# Nanobody variants against an Actinomyces DUF192 protein

The starting design is a nanobody that lays its CDR3 loop and one framework face against a DUF192 domain-containing protein from Actinomyces. All structures and binding effects here are predicted, not measured.

Target: MSAQKDGAGNGGSPSVKTPTWAPTGAPPEVLVVDGRVTDVPLWRARKRKERNTGLLGTDGLHGALWIESCNWIHTFGMRYDIDVVYINRRGLVVAVTTAARRRLGAPRFSAHSVIEMEAGHAALAGIREGSTCRATKHD

Starting nanobody: EVQLVESGGGLVQPGRSLTLSCAASGSTFSNYIDGWYRQAPGKQRELVAAIGGTILQYADSVKGRFTISRDNAKNSIYLQMNSLRPEDTALYYCARLDPNSQTTGYWGQGTQVTVSS

The two are predicted to dock like this:
Amino acid sequence: MSAQKDGAGNGGSPSVKTPTWAPTGAPPEVLVVDGRVTDVPLWRARKRKERNTGLLGTDGLHGALWIESCNWIHTFGMRYDIDVVYINRRGLVVAVTTAARRRLGAPRFSAHSVIEMEAGHAALAGIREGSTCRATKHD
Amino acid sequence: EVQLVESGGGLVQPGRSLTLSCAASGSTFSNYIDGWYRQAPGKQRELVAAIGGTILQYADSVKGRFTISRDNAKNSIYLQMNSLRPEDTALYYCARLDPNSQTTGYWGQGTQVTVSS
Repeated sequence: MSAQKDGAGNGGSPSVKTPTWAPTGAPPEVLVVDGRVTDVPLWRARKRKERNTGLLGTDGLHGALWIESCNWIHTFGMRYDIDVVYINRRGLVVAVTTAARRRLGAPRFSAHSVIEMEAGHAALAGIREGSTCRATKHD
Repeated sequence: EVQLVESGGGLVQPGRSLTLSCAASGSTFSNYIDGWYRQAPGKQRELVAAIGGTILQYADSVKGRFTISRDNAKNSIYLQMNSLRPEDTALYYCARLDPNSQTTGYWGQGTQVTVSS
């Protein structure tokens, strides 16, 4: 029968630190903040399934997720707290919030897209209200 | 297609009570997260209360005064508002969200609540 033991069930599956809909490995882009190219890996959610899923099913994120066509998110089903960076059509940050797990958020009708990061990581990347954010290919 | 229709708004004196109702229809999933939001003129829309699964969430400004509930058999969501204050004056919106999607939600058209002498 199965070789499973109590210890074998401890970890279950490996920790998931990239969006579940993305290929494994580094994404092709990095985050640009106030014109400065950072080393923050950047995933882009463009397709409906990608945008709807967001970071659901992950145990964290080594980087940032840019969700296009989005001004309202919730954290039900999330396993960790996130920073939510609201961005208008020109890349201007109009708000930065920290969303605890299992909460409804408030919409920002002036936002066109959202960047999600682990809680505290927006500040580490230098993102604040009034910053500009863009994506650029690395290497 | 999800449709949400709010009712029960009106003009009331401070200290009085109102009950808002939201009739939902057209949903294709069963484990919704429902909320009441409000928006006063010139202000951003803010969460008032949310209910879903094991979650019960209230804005600090309404805690102890407002109660969200729902009747799944009638597909209806309610907001009991007690001890109303002038600063509760707003257009109140019902919202329903798919918990399996970070970004998918539906709004009602809103019902006006005005608290004034």

Numbering is sequential along each chain, not by an antibody scheme. CDR3 hydrogen-bonds to target Asn52, His74 and Glu116, while the framework covers target Trp72, Leu104 and Pro107. Each variant mutates the template, the best nanobody so far.

1. How does D34S, S101G and T103K fare, when binder Asp34 has no steady contact, Ser101 hydrogen-bonds to target Asn52 and His74, and Thr103 to target Arg51 and Asn52? The variant ranks far lower. Lys103 reaches target Ile67, Cys70 and Ile73, but those bonds disappear and binder Gln102 loses contacts, suggesting a loosened loop.

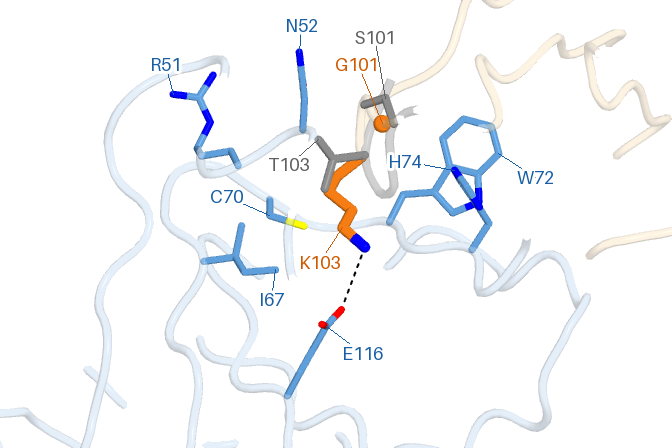
T103K and S101G (old side chains gray, new orange) beside target Arg51, Asn52 and His74 (blue). Only one of the repeated predictions is pictured each time, with dashes for its possible hydrogen bonds; some don't hold up in repeat predictions, and the text doesn't count them.

2. Binder Ile33 touches target Phe76 and Leu104, Pro99 grazes the target, and Ser101 bonds to target Asn52: what follows from I33P, P99L and S101K? Predicted binding is far weaker. Leu99 meets target Phe76, but losing position 33's contact with target Leu104 and several Asn52 bonds probably outweighs that.

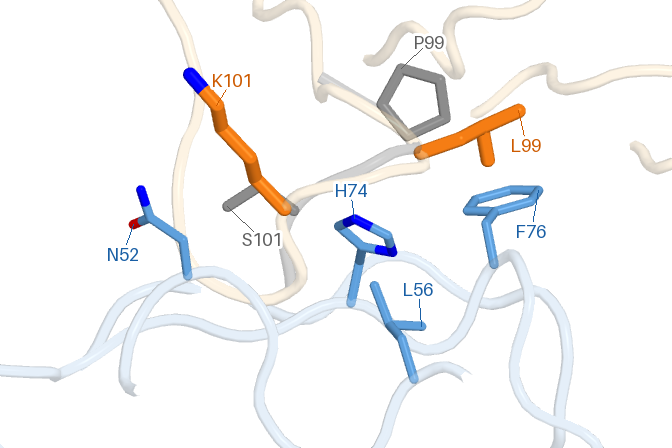
S101K and P99L near target Asn52 and Phe76.

3. What about T54D, L97I and P99V, where Thr54 brushes target Arg102, Leu97 rests on target Trp72, His74 and Leu104, and Pro99 grazes target Phe76? This variant ranks higher and becomes the template. Asp54 forms a salt bridge with target Arg102, Ile97 keeps leucine's partners, and Val99 settles against Phe76. Charge pairing and packing may both contribute.

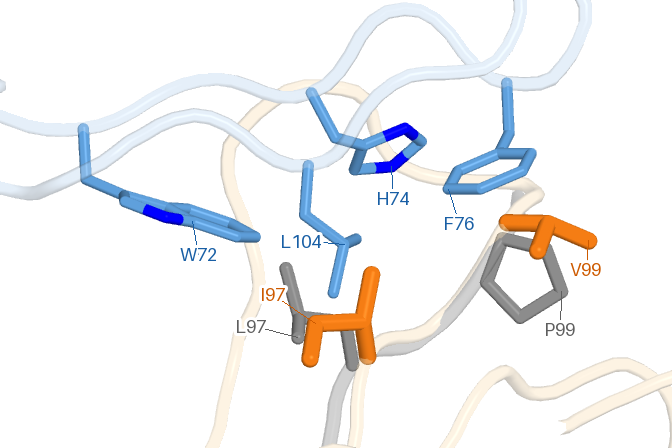
L97I and P99V with target Trp72, His74 and Phe76.

4. Binder Thr103 bonds to target Arg51's backbone and touches target Ile67 and Cys70, so what does T103Y do? It is expected to hurt greatly. Tyrosine touches target Arg51, Asn52, Cys70 and Ile73, but binder Ser101 and Thr104 each lose an existing Asn52 bond. The ring probably crowds the loop.

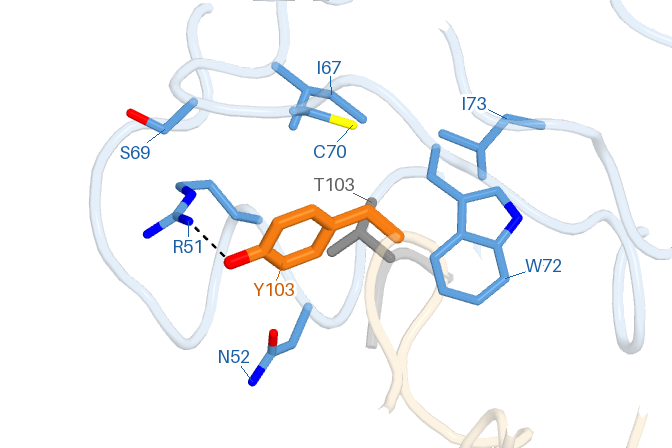
T103Y among target Arg51, Asn52 and Cys70.

5. Where does D54G, D98G and S101E rank, given Asp54's bridge to target Arg102, Asp98's backbone bond to target His74 and Ser101's bond to target Asn52? It ranks lower. Gly98 preserves its backbone bond, so the lost salt bridge and Asn52 bond are plausible causes.

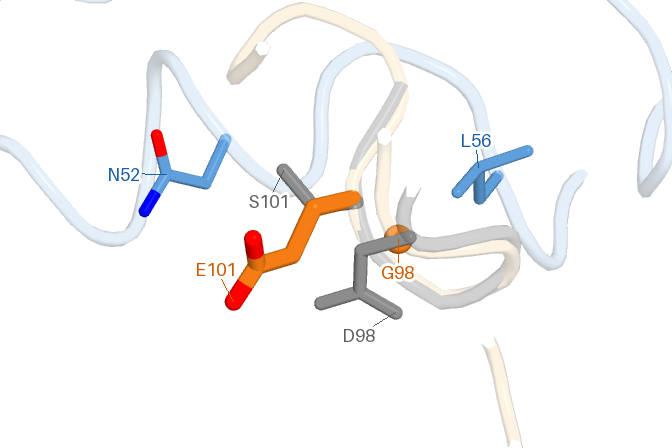
S101E and D98G near target Asn52 and Leu56.

6. What happens with I33L, D98T and T103F, when Ile33 contacts target Phe76 and Leu104, Asp98 bonds to target His74, and Thr103 to target Arg51? Binding is much less likely, by the model. Leu33 and Thr98 hardly reach the target, and binder Gln102 loses its bond to target Glu116. Phe103 lies against target Arg51, Asn52 and Cys70, where it may be too bulky.

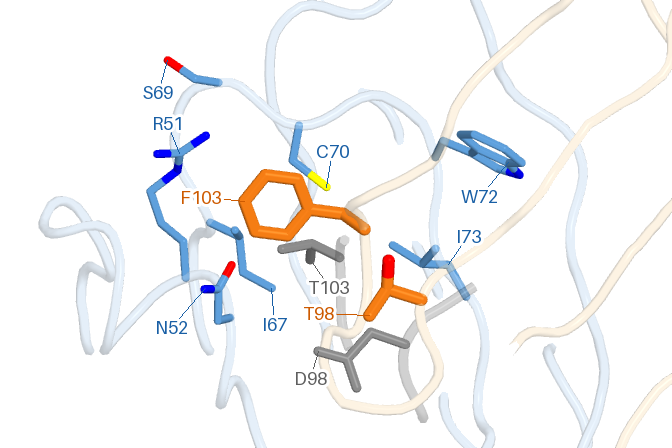
T103F and D98T with target Arg51, Asn52 and Cys70.

7. What does I33L do alone, replacing the isoleucine against target Phe76 and Leu104? The variant is predicted to bind more weakly. Leu33 retains only Phe76, and binder Tyr37 also loses target Leu104. Isoleucine's branching apparently fits this hydrophobic patch better.

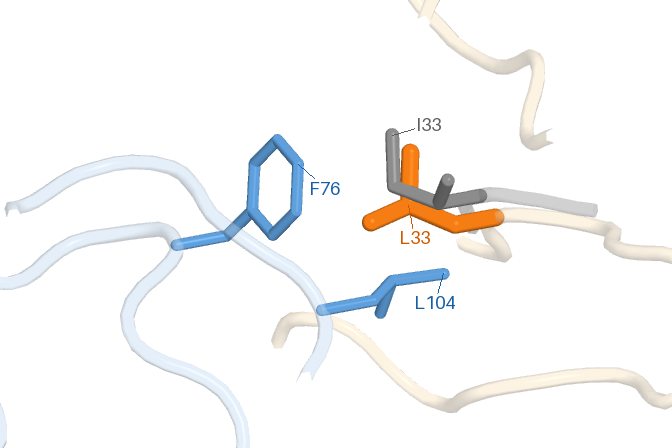
I33L beside target Phe76 and Leu104.

8. Binder Ile97 covers target Trp72, His74 and Leu104, Ser101 bonds to target Asn52 and His74, and Gln102 to both plus target Leu55 and Glu116: how does I97A, S101H and Q102Y compare? It ranks far lower. Tyr102 packs widely and still bonds to Glu116, but Ala97 scarcely makes contact and several His74 bonds vanish. Extra packing seemingly cannot offset these losses.

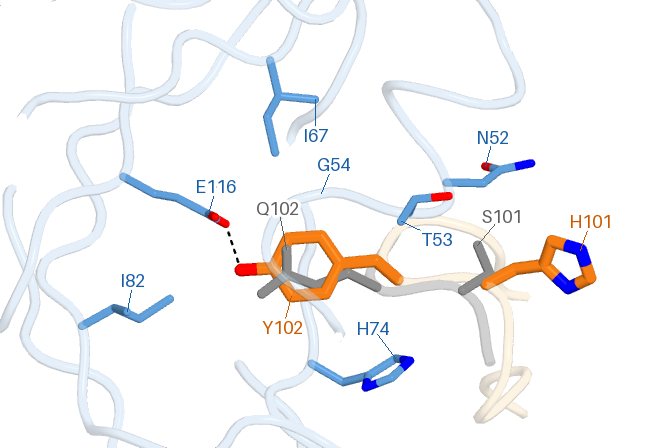
Q102Y and S101H among target Asn52, His74 and Glu116.

9. What does T103I do where threonine bonds to target Arg51's backbone and touches target Ile67 and Cys70? The ranking is about unchanged. Ile103 trades that bond for packing against Arg51 and keeps Cys70, while binder Ser101 gains a bond to target Asn52. Compact shape may matter more here than the hydroxyl.

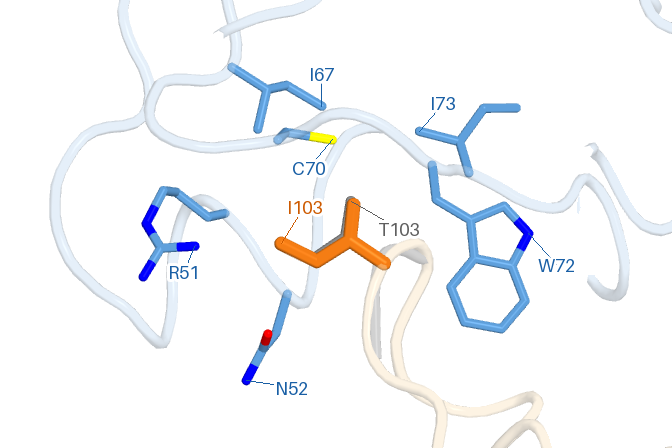
T103I beside target Arg51, Ile67 and Cys70.

10. How does D54T, I97L and T103Y fare, with Asp54 bridging to target Arg102, Ile97 against target Trp72, and Thr103 bonded to target Arg51? Modelled binding is much weaker. Leu97 keeps the same partners, Thr54 offers only a hydrogen bond, and Tyr103 packs without the backbone bond. Given variant 4, tyrosine is the likeliest cause.

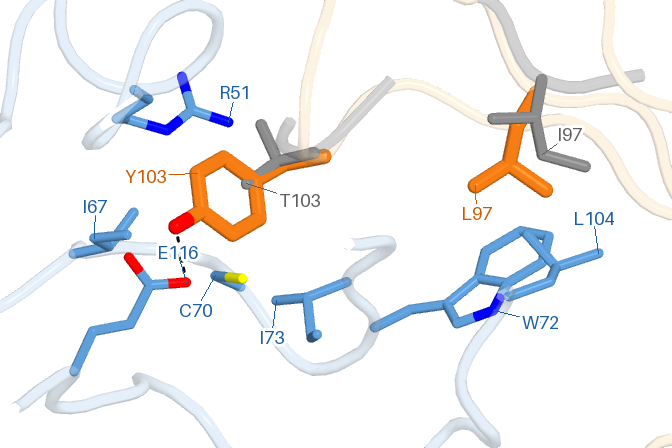
T103Y and I97L with target Arg51, Cys70 and Trp72.

11. Binder Ile97, Ser101 and Gln102 all engage target His74, so what comes of I97P, S101R and Q102N? The combination is expected to hurt badly. The nanobody shifts position, Pro97 loses His74, and its Arg101 and Asn102 only skim the target. Binder Asp98 loses its backbone bond too, perhaps because proline distorts the loop.

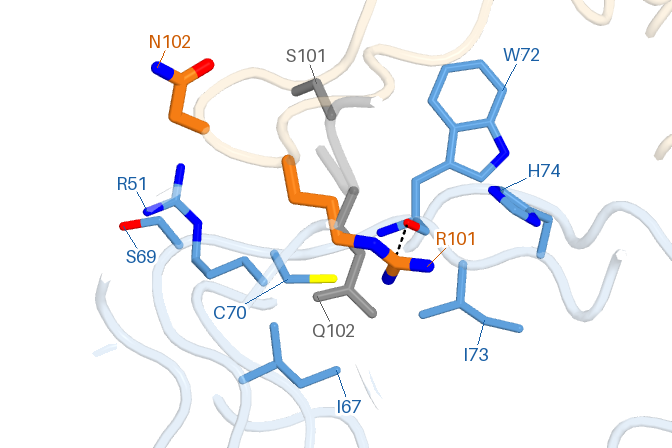
Q102N and S101R near target Arg51 and His74, with the old binder overlaid on the new pose.

12. What is the effect of I97W, where isoleucine sits on target Trp72, His74 and Leu104? The variant ranks lower. Trp97 keeps those partners, adds target Ile73 and hydrogen-bonds to His74, so the contacts do not explain the result.

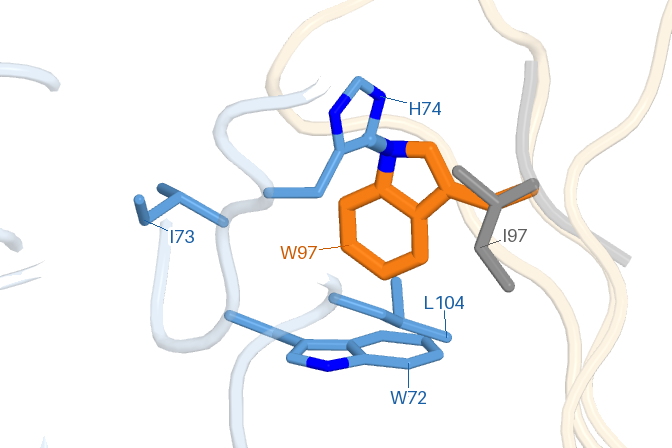
I97W among target Trp72, Ile73, His74 and Leu104.

13. What about D54W, replacing the aspartate paired with target Arg102? Predicted binding weakens. Trp54 merely brushes the arginine, and binder Ile33 loses target Leu104. This single mutation suggests that a negative charge suits this spot better than aromatic bulk.

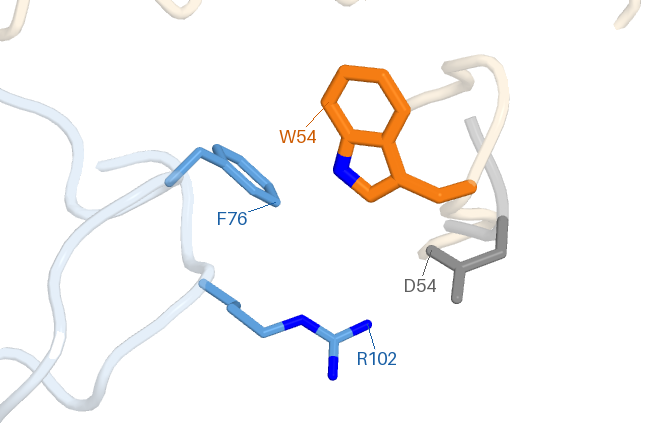
D54W near target Phe76 and Arg102.

14. Binder Gly105 only grazes target Trp72: what does G105A change? The variant is predicted to bind more tightly and becomes the template. Alanine's methyl group rests on the tryptophan, probably filling a small gap, and may also stiffen the backbone.

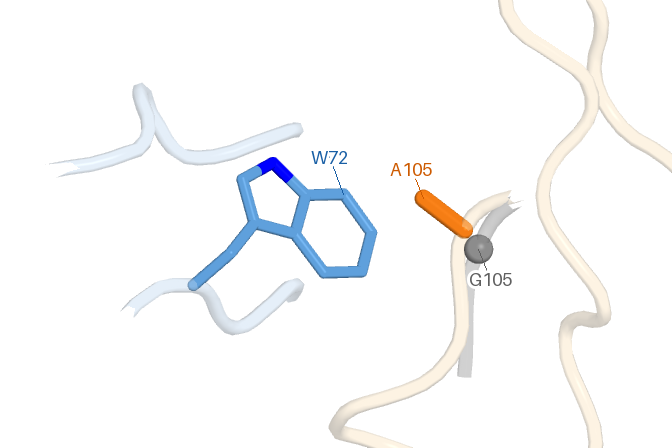
G105A beside target Trp72.

15. Where does Y32P, D54S and A105G land, when Tyr32 has no steady contact, Asp54 pairs with target Arg102, and Ala105 touches target Trp72? It ranks far lower. Ser54 loses the salt bridge and binder Gly105 the packing. Pro32 stays off the target but could distort CDR1.

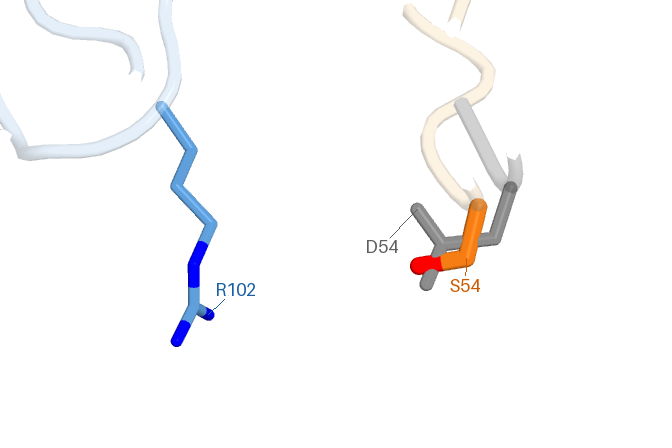
D54S near target Arg102.

16. What follows from I97W, V99L and Q102R, with Ile97 against target His74, Val99 now just grazing target Phe76, and Gln102 bonded to target Glu116? By the model, binding is far less likely. Trp97 bonds to His74, Leu99 meets Phe76 and the arginine bridges to Glu116. However, binder Tyr37 and Asp98 lose their bonds to target Trp72 and His74, respectively, possibly through crowding by Trp97.

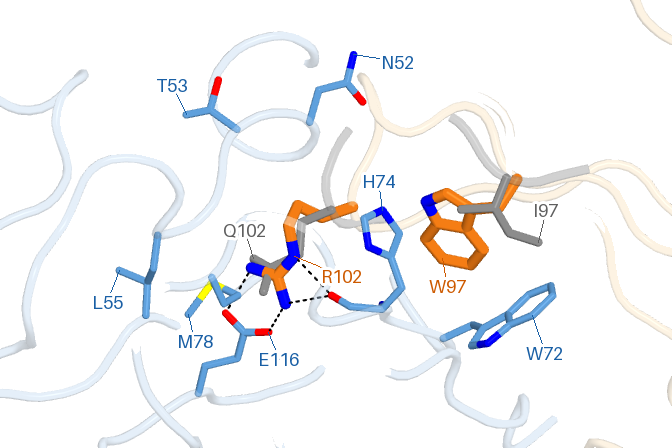
Q102R and I97W with target Trp72, His74 and Glu116.

17. What does S101T do where serine touches target Asn52 and bonds through its backbone to target His74? It is expected to hurt. Thr101 keeps both contacts, but binder Asp98 loses its His74 bond and Thr103 leaves target Ile67. The added methyl may nudge the loop.

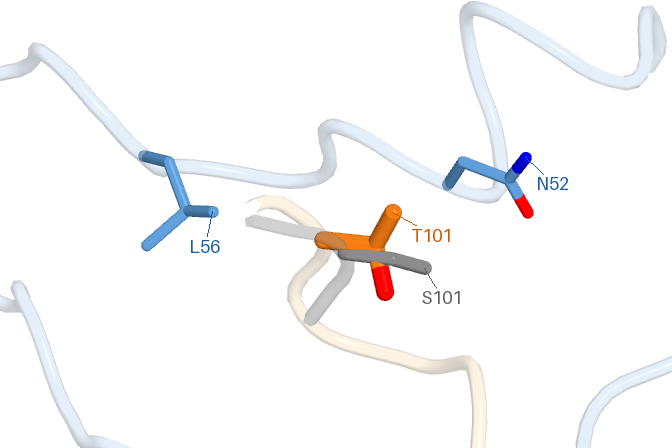
S101T near target Asn52 and Leu56.

18. How does I97T, D98T and Q102R fare, with Ile97 on target Trp72, His74 and Leu104, Asp98 bonded to His74, and Gln102 to target Glu116? It ranks higher and becomes the template. Thr97 keeps Trp72 and His74, Thr98 keeps the backbone bond, and binder Arg102 forms a salt bridge with Glu116 while lying along target Leu56, His74 and Met78. That charge pair may help when position 97 stays compact, though no variant isolates it.

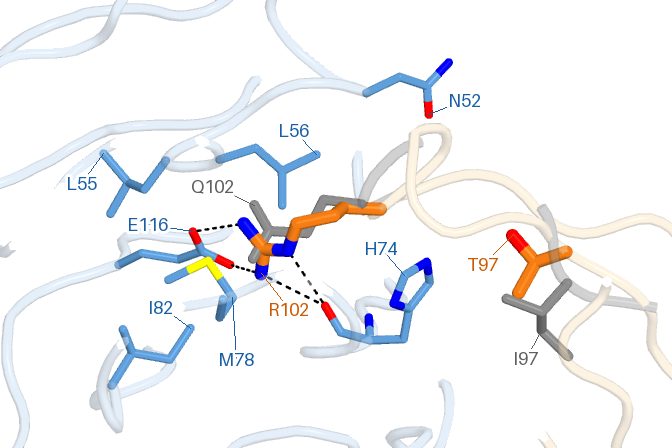
Q102R and I97T among target His74, Met78 and Glu116.

Variant 18 is the best overall and ranks far higher than the start. It carries T54D, L97T, D98T, P99V, Q102R and G105A.

Final nanobody: EVQLVESGGGLVQPGRSLTLSCAASGSTFSNYIDGWYRQAPGKQRELVAAIGGDILQYADSVKGRFTISRDNAKNSIYLQMNSLRPEDTALYYCARTTVNSRTTAYWGQGTQVTVSS

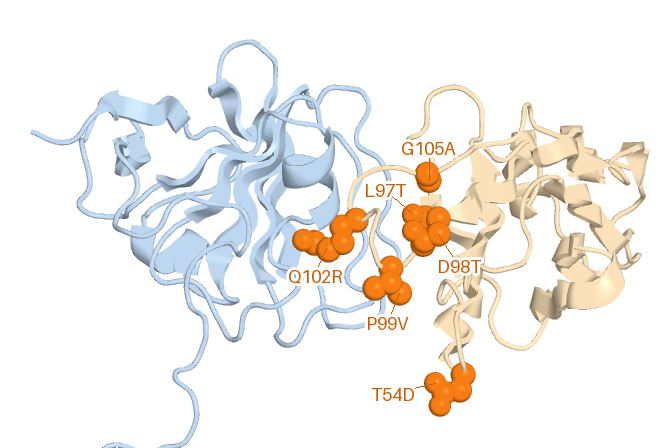
The final complex, with the target pale blue, the binder pale orange and side chains that differ from the start as orange spheres.

The predictions favor a CDR3 whose backbone bonds to target Asn52 and His74, supported by binder Tyr37, Leu47 and Ala50 on the hydrophobic surface around target Trp72 and Leu104. On the binder, they prefer isoleucine at 33, serine at 101, alanine at 105, and compact, branched threonine or isoleucine at 97 and 103. The top design also pairs charges: binder Asp54 with target Arg102, and binder Arg102 with target Glu116. The predictions disfavor aromatic bulk at binder positions 54, 97 and 103, and mutations that disrupt the loop's bonds to target His74, even when the new side chain touches more of the target.